# A nanobody against an HEPN domain-containing protein

The target is an HEPN domain-containing protein from bacteria.

Target sequence: MNEEAVSIWIRRAENDLKIGKDELGTEDPATDAVCFHMQQCVEKYLKAFLVFHGKEFPHSHDIALLVSLCPNIDPEFARLTEWGVDALTDYSVEEAKRAVELAEEVRGFVRKKLAQGGFALP

Starting nanobody: QVQLQESGGGLVQAGGSLRLSCAASGSISSISTMGWYRQAPGKEREFVAGIDSDGNTVYADSVKGRFTISRDNAKNTVYLQMNSLKPEDTAVYYCAVRQKRQVGGRVLPLFFKYYWGQGTQVTVSS

Structure prediction before any mutation:
Amino acid sequence: MNEEAVSIWIRRAENDLKIGKDELGTEDPATDAVCFHMQQCVEKYLKAFLVFHGKEFPHSHDIALLVSLCPNIDPEFARLTEWGVDALTDYSVEEAKRAVELAEEVRGFVRKKLAQGGFALP
Amino acid sequence: QVQLQESGGGLVQAGGSLRLSCAASGSISSISTMGWYRQAPGKEREFVAGIDSDGNTVYADSVKGRFTISRDNAKNTVYLQMNSLKPEDTAVYYCAVRQKRQVGGRVLPLFFKYYWGQGTQVTVSS
């Protein structure tokens, strides 16, 4: 039951990652769409982590609240509170690439912690 | 640049209450999330409570039911009402805010910077 819910969040997050990476690889990418899907990927991976640990989370799309809960469960998540880069003046390809890098960092970190907790990753 | 000023800390007996305030000033137009962290001697800083611009809240398990976070968007101020205080709540309490990056009026949701206050001491005696 708990593992089914975790699997659903992960599957949805992987779809967002795929969509954003595929769009970034096009000749004239919709960089705002890339960034949107990377935010969705991050949000869903954090929700998967919280669900795995039986934690309630807010119905907020502000990932800052979700990130705030994670270090109290696993202190290694504290480094996620230092996300951020000096952003460019528009939705540049550089911003989209950075968004993909951040999403993949969160993905890797959450997948590592889930595996360490005994979850069978797909 | 965002500047944060905490107030309301102090010494209180176990079972007592305190209310912390944190006012934000400076470049505040894109502040999205405000919250409170604490650090006891010899321990790492830990999250206490957070609130987004829509009023959604989240609490650490250790304070849920005893602490209440709120914000006044007009004053750019976040509050922490701390009831039923315990000696283990003794710590320096830090206000934290996140400022989301905006480009051309659009929010870049993965790009943000944390700003921290200088902290206010809360001491709960037994």

Every effect on binding described here comes from a computed interface score, and the structures are modelled too; nothing was measured in an experiment.

## Along the CDR3 loop

What happens when Leu110 of the binder mutates to Gly? Leu110 (residues are counted sequentially along each chain) sits in CDR3 and touches the target's Met38, Gln39, Val42, Ala99 and Leu102.

Prediction: the design scores far below the incumbent, which stays the starting nanobody. The model finds no placement it trusts, so there are no new contacts to read. Glycine has no side chain to fill this mostly nonpolar site, which is the likely reason.

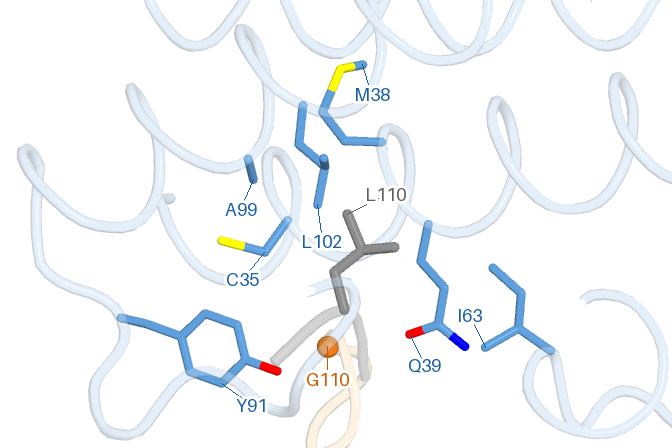
Close-up of Leu110 to Gly, old side chain gray and new one orange, with the target's Cys35, Met38, Gln39, Ile63, Tyr91, Ala99 and Leu102 in blue. These views use one predicted model apiece and draw its polar contacts as dashes; only those that persist from model to model count as bonds in the text.

What if two mutations arrive together, Ser32 to Asn in CDR1 and Arg101 to Ile in CDR3? Ser32 lies only loosely against the target's Asp62. Arg101 reaches Ala87 and Leu88, and its side chain hydrogen-bonds to their backbone.

Prediction: affinity falls, and the incumbent stays. Again no reliable pose emerges. Isoleucine can offer neither the charge nor the hydrogen bonds of arginine, but the pair alone cannot say which mutation matters.

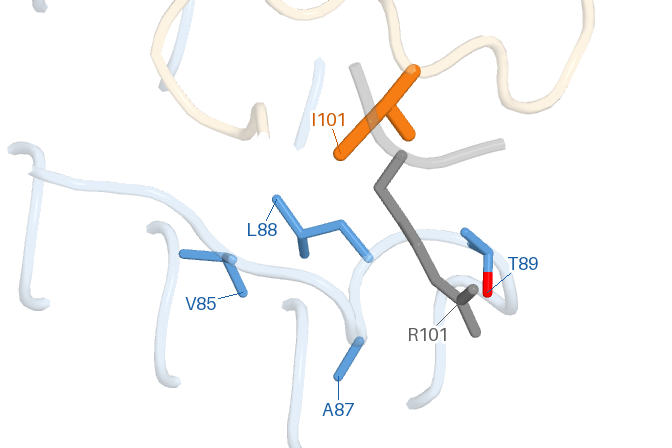
Close-up of Arg101 to Ile, with the target's Val85, Ala87, Leu88 and Thr89.

And if Arg101 changes alone, to Leu? The old contacts are the same: Ala87 and Leu88 of the target, with hydrogen bonds to their backbone.

Prediction: the mutation is harmful on its own, so the starting nanobody remains the incumbent. The pose is uncertain here as well. Leucine has length, but no charge and no hydrogen-bonding group, and that probably counts against it.

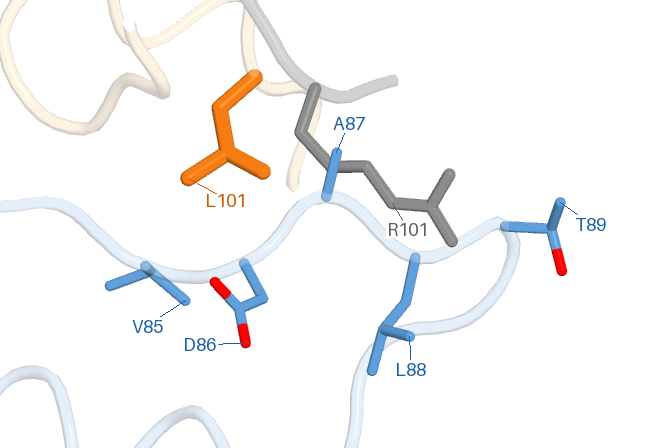
Close-up of Arg101 to Leu, with the target's Val85, Asp86, Ala87, Leu88 and Thr89.

Now take Arg98 to Ser, also in CDR3. Arg98 forms a salt bridge with the target's Asp62 and rests on Ala64. Can a small polar residue stand in for it?

Prediction: affinity rises by a large margin, and Ser98 is carried forward in the new incumbent. Ser98 itself only brushes Ala64. Nearby, though, the binder's Thr33 gains a backbone hydrogen bond to Asp62 and a side-chain bond to the backbone of Leu65, while Asp52 now meets Asp62. The smaller side chain may leave room for these contacts, though they do not fully explain so large a gain after a lost salt bridge.

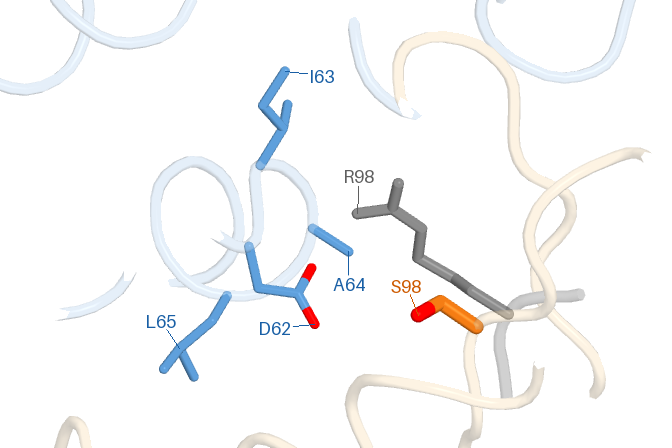
Close-up of Arg98 to Ser, with the target's Asp62, Ile63, Ala64 and Leu65.

## CDR2 and the neighbouring CDR3

Gly50 of CDR2 lies lightly against the target's Leu65. What does a mutation to Thr do there?

Prediction: it is strongly harmful, and the incumbent is kept. Thr50 finds only slight contact with Leu65 and Ser68. Elsewhere, Thr33 loses its backbone hydrogen bond to Asp62, and Asp52 loses touch with that same residue. Perhaps even a modest side chain takes up space that its neighbours need.

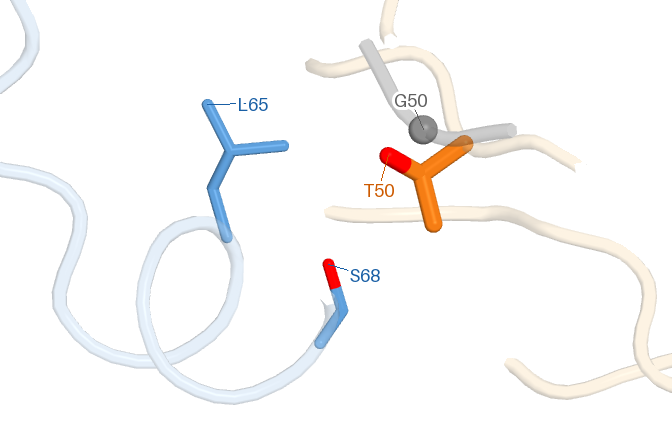
Close-up of Gly50 to Thr, with the target's Leu65 and Ser68.

Would a large aromatic at the same place, Gly50 to Tyr, change the answer? The starting point is again the light touch on Leu65.

Prediction: this design scores below the incumbent, which stands. Tyr50 does hydrogen-bond to the target's Asp62 and rest on Leu65, yet Ser32 and the backbone of Thr33 both lose their hydrogen bonds to Asp62. Tyrosine's bulk may simply displace contacts that were already there.

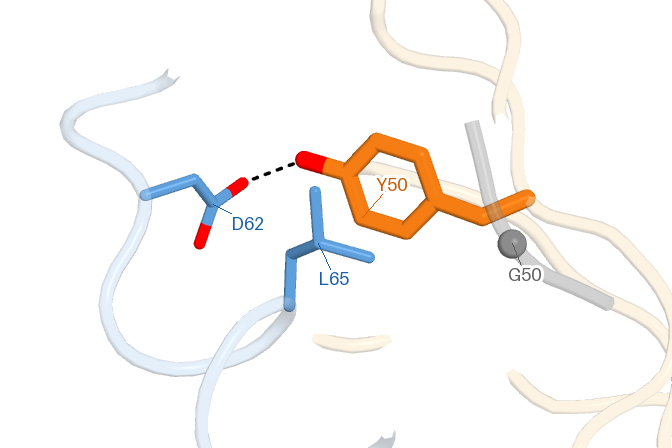
Close-up of Gly50 to Tyr, with the target's Asp62 and Leu65.

Back in CDR3, Pro109 leans on the target's Gln39. How does Pro109 to Val fare?

Prediction: affinity falls far, leaving the incumbent unchanged. Val109 gains a backbone hydrogen bond to Gln39, so its own contacts do not explain the result. Losses lie elsewhere: Thr33 no longer bonds to the backbone of Leu65, and Arg106 gives up a salt bridge with Glu95.

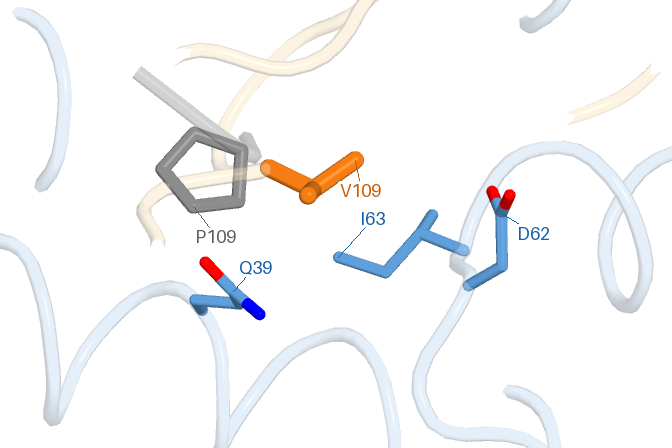
Close-up of Pro109 to Val, with the target's Gln39, Asp62 and Ile63.

Consider a CDR3 pair, Arg101 to Tyr with Phe112 to Leu. In the incumbent, Arg101 touches Leu88 of the target and hydrogen-bonds to its backbone, while Phe112 covers Ile63 and Ala64.

Prediction: the pair is harmful, and neither mutation is kept. Tyr101 turns to Val85 and Asp86, with hydrogen bonds to both; Leu112 keeps Ala64 but loses Ile63. Tyrosine lacks arginine's charge and leucine is smaller than phenylalanine, so either change could contribute.

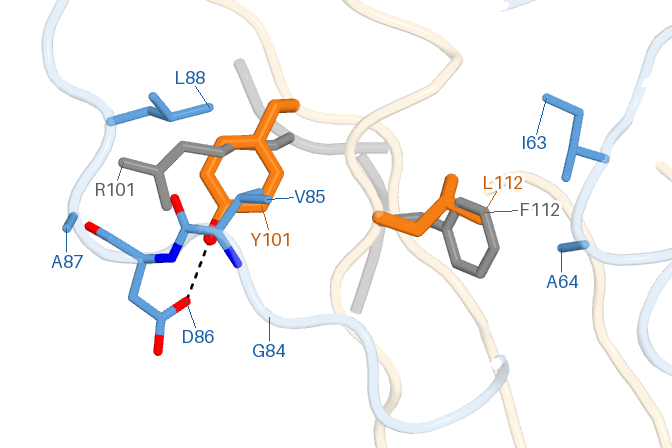
Close-up of Phe112 to Leu and Arg101 to Tyr, with the target's Ile63, Ala64, Gly84, Val85, Asp86, Ala87 and Leu88.

## CDR1, CDR2 and the CDR3 between them

What about Thr33 to Leu in CDR1 together with Gly50 to Glu in CDR2? Thr33 touches the target's Ala64 and Leu65, and hydrogen-bonds to Asp62 and to the backbone of Leu65. Gly50 grazes Leu65.

Prediction: the design scores far below the incumbent, which holds. No dependable pose is found. Leucine cannot make threonine's side-chain hydrogen bonds, and glutamate may bring unwelcome negative charge near Asp62; the two effects cannot be separated here.

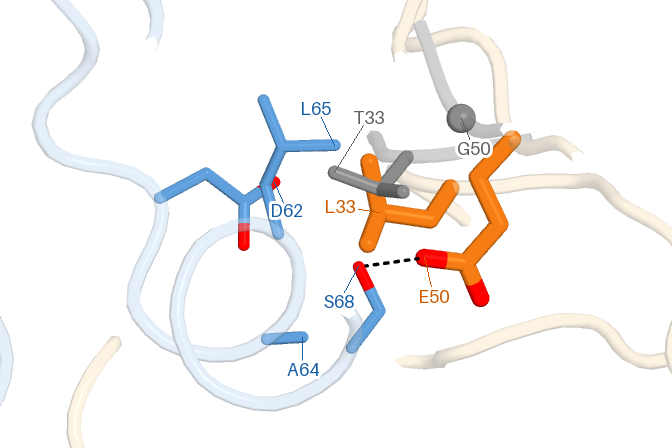
Close-up of Thr33 to Leu and Gly50 to Glu, with the target's Asp62, Ala64, Leu65 and Ser68.

Return to Leu110, still in contact with Met38, Gln39, Val42, Ala99 and Leu102 of the target. What if it becomes Glu?

Prediction: the mutation is severely harmful, and Leu110 stays. The model offers no pose to rely on. A negative charge is likely a poor match for surroundings this nonpolar.

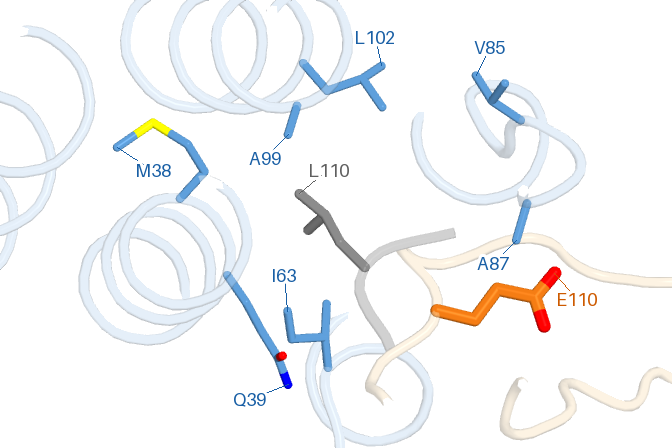
Close-up of Leu110 to Glu, with the target's Met38, Gln39, Ile63, Val85, Ala87, Ala99 and Leu102.

Further along CDR3, can Arg106 to Tyr and Leu108 to Val be made together? Arg106 holds a salt bridge with the target's Glu95, and Leu108 also lies against Glu95.

Prediction: affinity falls, and the incumbent keeps both old residues. Tyr106 has no lasting contact and Val108 only grazes Cys35. The binder's Arg101 picks up a salt bridge with Glu95, evidently without rescuing the design. Lost charge at 106 and lost size at 108 are both plausible causes.

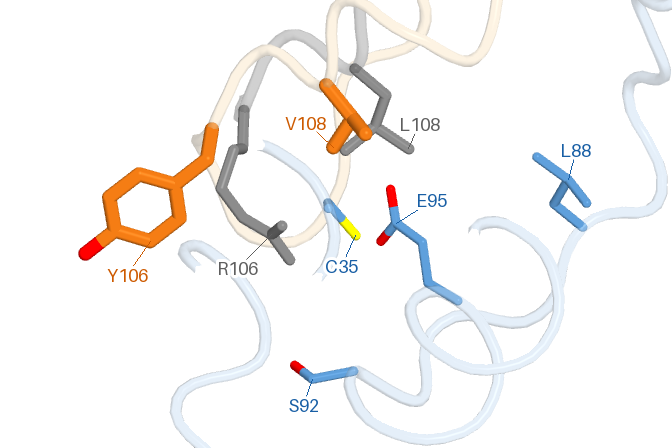
Close-up of Leu108 to Val and Arg106 to Tyr, with the target's Cys35, Leu88, Ser92 and Glu95.

Does Thr33 to Leu do any better alone? The threonine still has its hydrogen bonds to Asp62 and the backbone of Leu65, and its contact with Ala64 and Leu65.

Prediction: no, it scores below the incumbent, and Thr33 remains. Leu33 keeps the backbone bond to Asp62 and the contact with Ala64 and Leu65, but both side-chain hydrogen bonds are gone. Their loss is the probable reason, since leucine has no polar group.

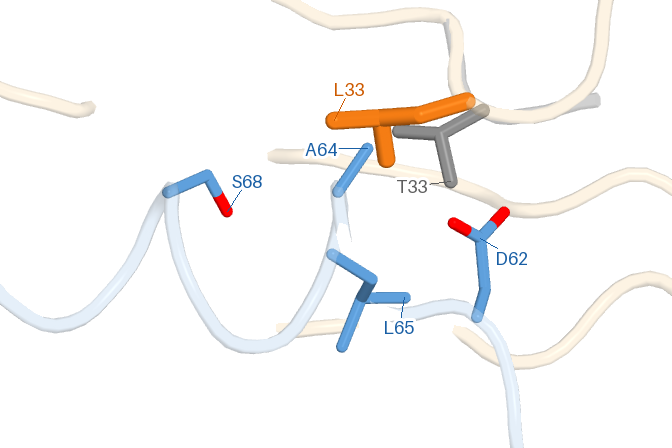
Close-up of Thr33 to Leu, with the target's Asp62, Ala64, Leu65 and Ser68.

In CDR2, Asp52 hydrogen-bonds to the target's Ser60 and touches Asp62 and Leu65. What follows from Asp52 to Leu?

Prediction: affinity falls sharply, so the incumbent is untouched. Leu52 still meets Asp62 and Leu65 but has lost the bond to Ser60, which a nonpolar side chain cannot make. Thr33 also loses several contacts.

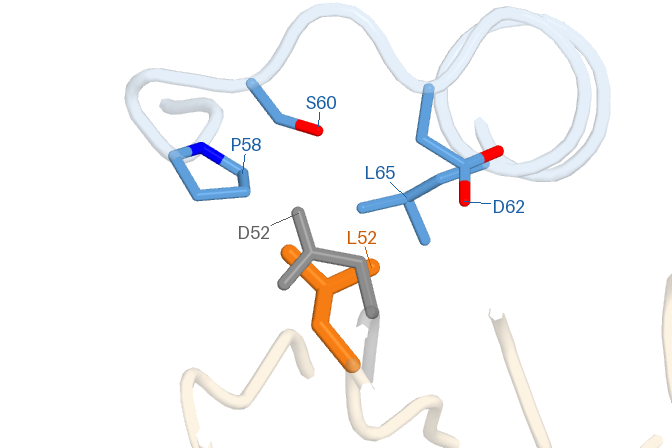
Close-up of Asp52 to Leu, with the target's Pro58, Ser60, Asp62 and Leu65.

Suppose the acid is kept and only lengthened, Asp52 to Glu. The old contacts are those just described. Is one acid as good as the other?

Prediction: the mutation is harmful, and Asp52 stays. Glu52 retains the hydrogen bond to Ser60 and the contact with Asp62 and Leu65, but the longer side chain now sets its negative charge close to Asp62's. Repulsion between the two may be the cost.

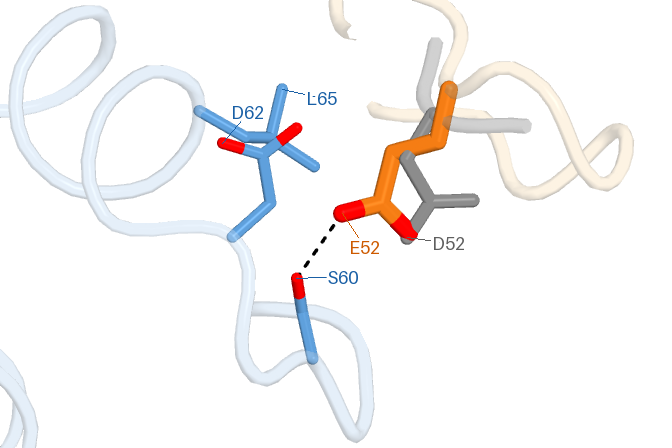
Close-up of Asp52 to Glu, with the target's Ser60, Asp62 and Leu65.

## CDR3 beside CDR2

What do Pro109 to Thr and Tyr114 to Met do as a pair in CDR3? Pro109 rests on the target's Gln39, and Tyr114 on Thr81.

Prediction: the pair is helpful, and both mutations enter the new incumbent. Thr109 makes a backbone hydrogen bond to Gln39, and its side chain bonds to the backbone of His61 and Ile63; Met114 has no stable contact. Threonine's polar group is a likely contributor, but the two mutations are never tested apart.

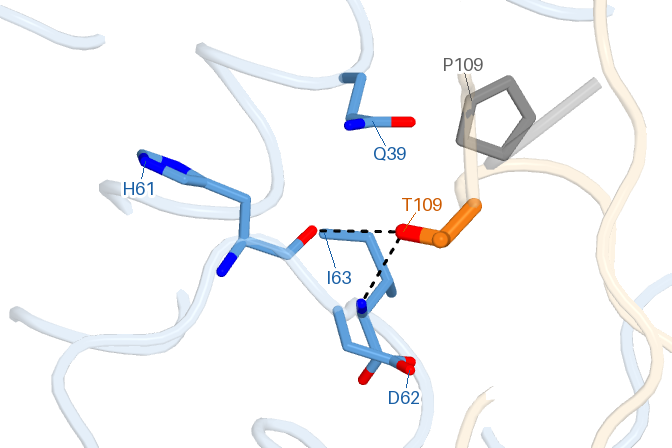
Close-up of Pro109 to Thr, with the target's Gln39, His61, Asp62 and Ile63.

With Thr109 now bonded to Gln39, His61 and Ile63 and touching Asp62, what does Thr109 to Trp bring?

Prediction: a large fall in affinity, and the incumbent keeps Thr109. Trp109 retains the backbone bond to Gln39 and touches Gln39, His61, Asp62 and Ile63, but the side-chain bonds to His61 and Ile63 disappear. More surface, it seems, does not make up for them.

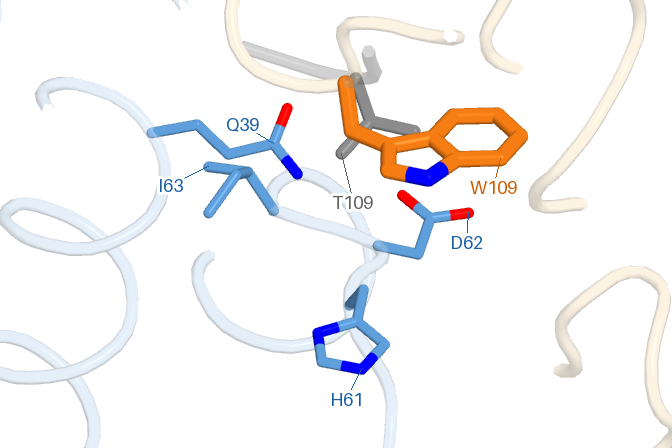
Close-up of Thr109 to Trp, with the target's Gln39, His61, Asp62 and Ile63.

Next, Asn56 to Leu in CDR2 comes with Val103 to Ala in CDR3. Asn56 hydrogen-bonds to the backbone of the target's His59, and Val103 touches Tyr91. Does the trade pay?

Prediction: this design scores below the incumbent, which is retained. Leu56 touches Ser60 without the old hydrogen bond, and Ala103 still meets Tyr91. The missing bond is a reasonable suspect, though the smaller residue at 103 may share the blame.

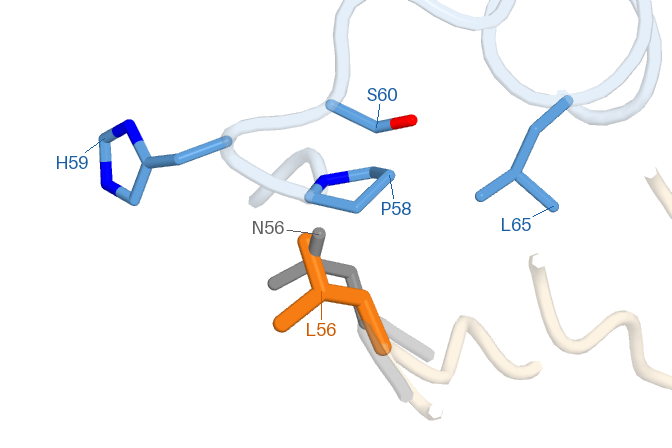
Close-up of Asn56 to Leu, with the target's Pro58, His59, Ser60 and Leu65.

Lastly for CDR2, what of Val58 to Leu? The binder's Val58 sits against the target's Pro58, Leu65 and Leu69.

Prediction: affinity rises, and Leu58 joins the incumbent. It touches Leu65 and Leu69 but no longer Pro58. A larger nonpolar side chain may suit the two leucines, although the contacts alone, one fewer than before, do not show why.

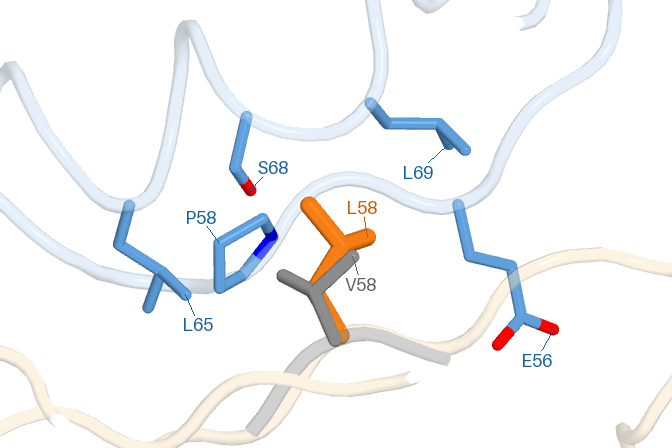
Close-up of Val58 to Leu, with the target's Glu56, Pro58, Leu65, Ser68 and Leu69.

This last incumbent is the best design overall, predicted to bind far better than the starting nanobody. It carries Leu58, Ser98, Thr109 and Met114.

Final design: QVQLQESGGGLVQAGGSLRLSCAASGSISSISTMGWYRQAPGKEREFVAGIDSDGNTLYADSVKGRFTISRDNAKNTVYLQMNSLKPEDTAVYYCAVSQKRQVGGRVLTLFFKMYWGQGTQVTVSS

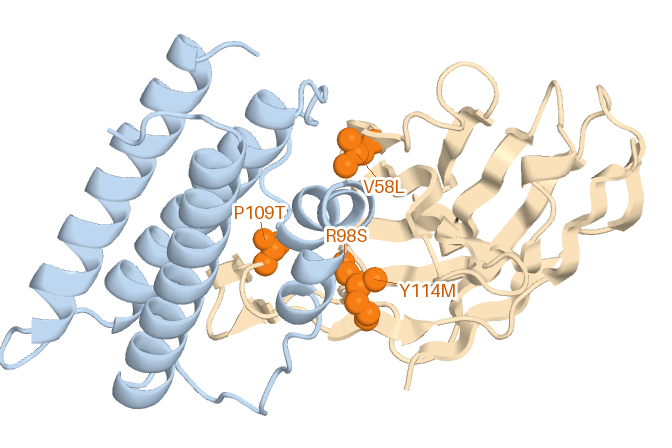
The whole final complex, target pale blue and binder pale orange, with the side chains that differ from the start as orange spheres.

## What this target wants from a binder

The predictions favor a nonpolar anchor at binder position 110, where leucine fits among the target's Met38, Val42 and Ala99; both glycine and glutamate fail badly there. Position 58 favors leucine over valine, facing Leu65 and Leu69.

Around the target's Ser60 to Leu65, small polar residues do best. Thr33 is favored over leucine, and Asp52 over both leucine and the longer glutamate. Position 109 favors threonine, with valine and tryptophan both far worse in their own backgrounds, though threonine's gain came alongside Met114. Serine at 98 is strongly favored over arginine, even at the price of a salt bridge with Asp62.

Position 50 is best left as glycine: threonine and tyrosine each hurt, and glutamate failed in a pair. Arg101 is worth keeping, since leucine alone is harmful and isoleucine and tyrosine fared no better in pairs. Arg106, Leu108, Asn56, Val103 and Phe112 also look worth keeping, but more tentatively, because they changed only in pairs.

In short, the predictions favor filling the greasy patches with leucine, meeting the polar stretch with short hydrogen-bonding side chains, and avoiding bulk at 50 and extra negative charge near Asp62.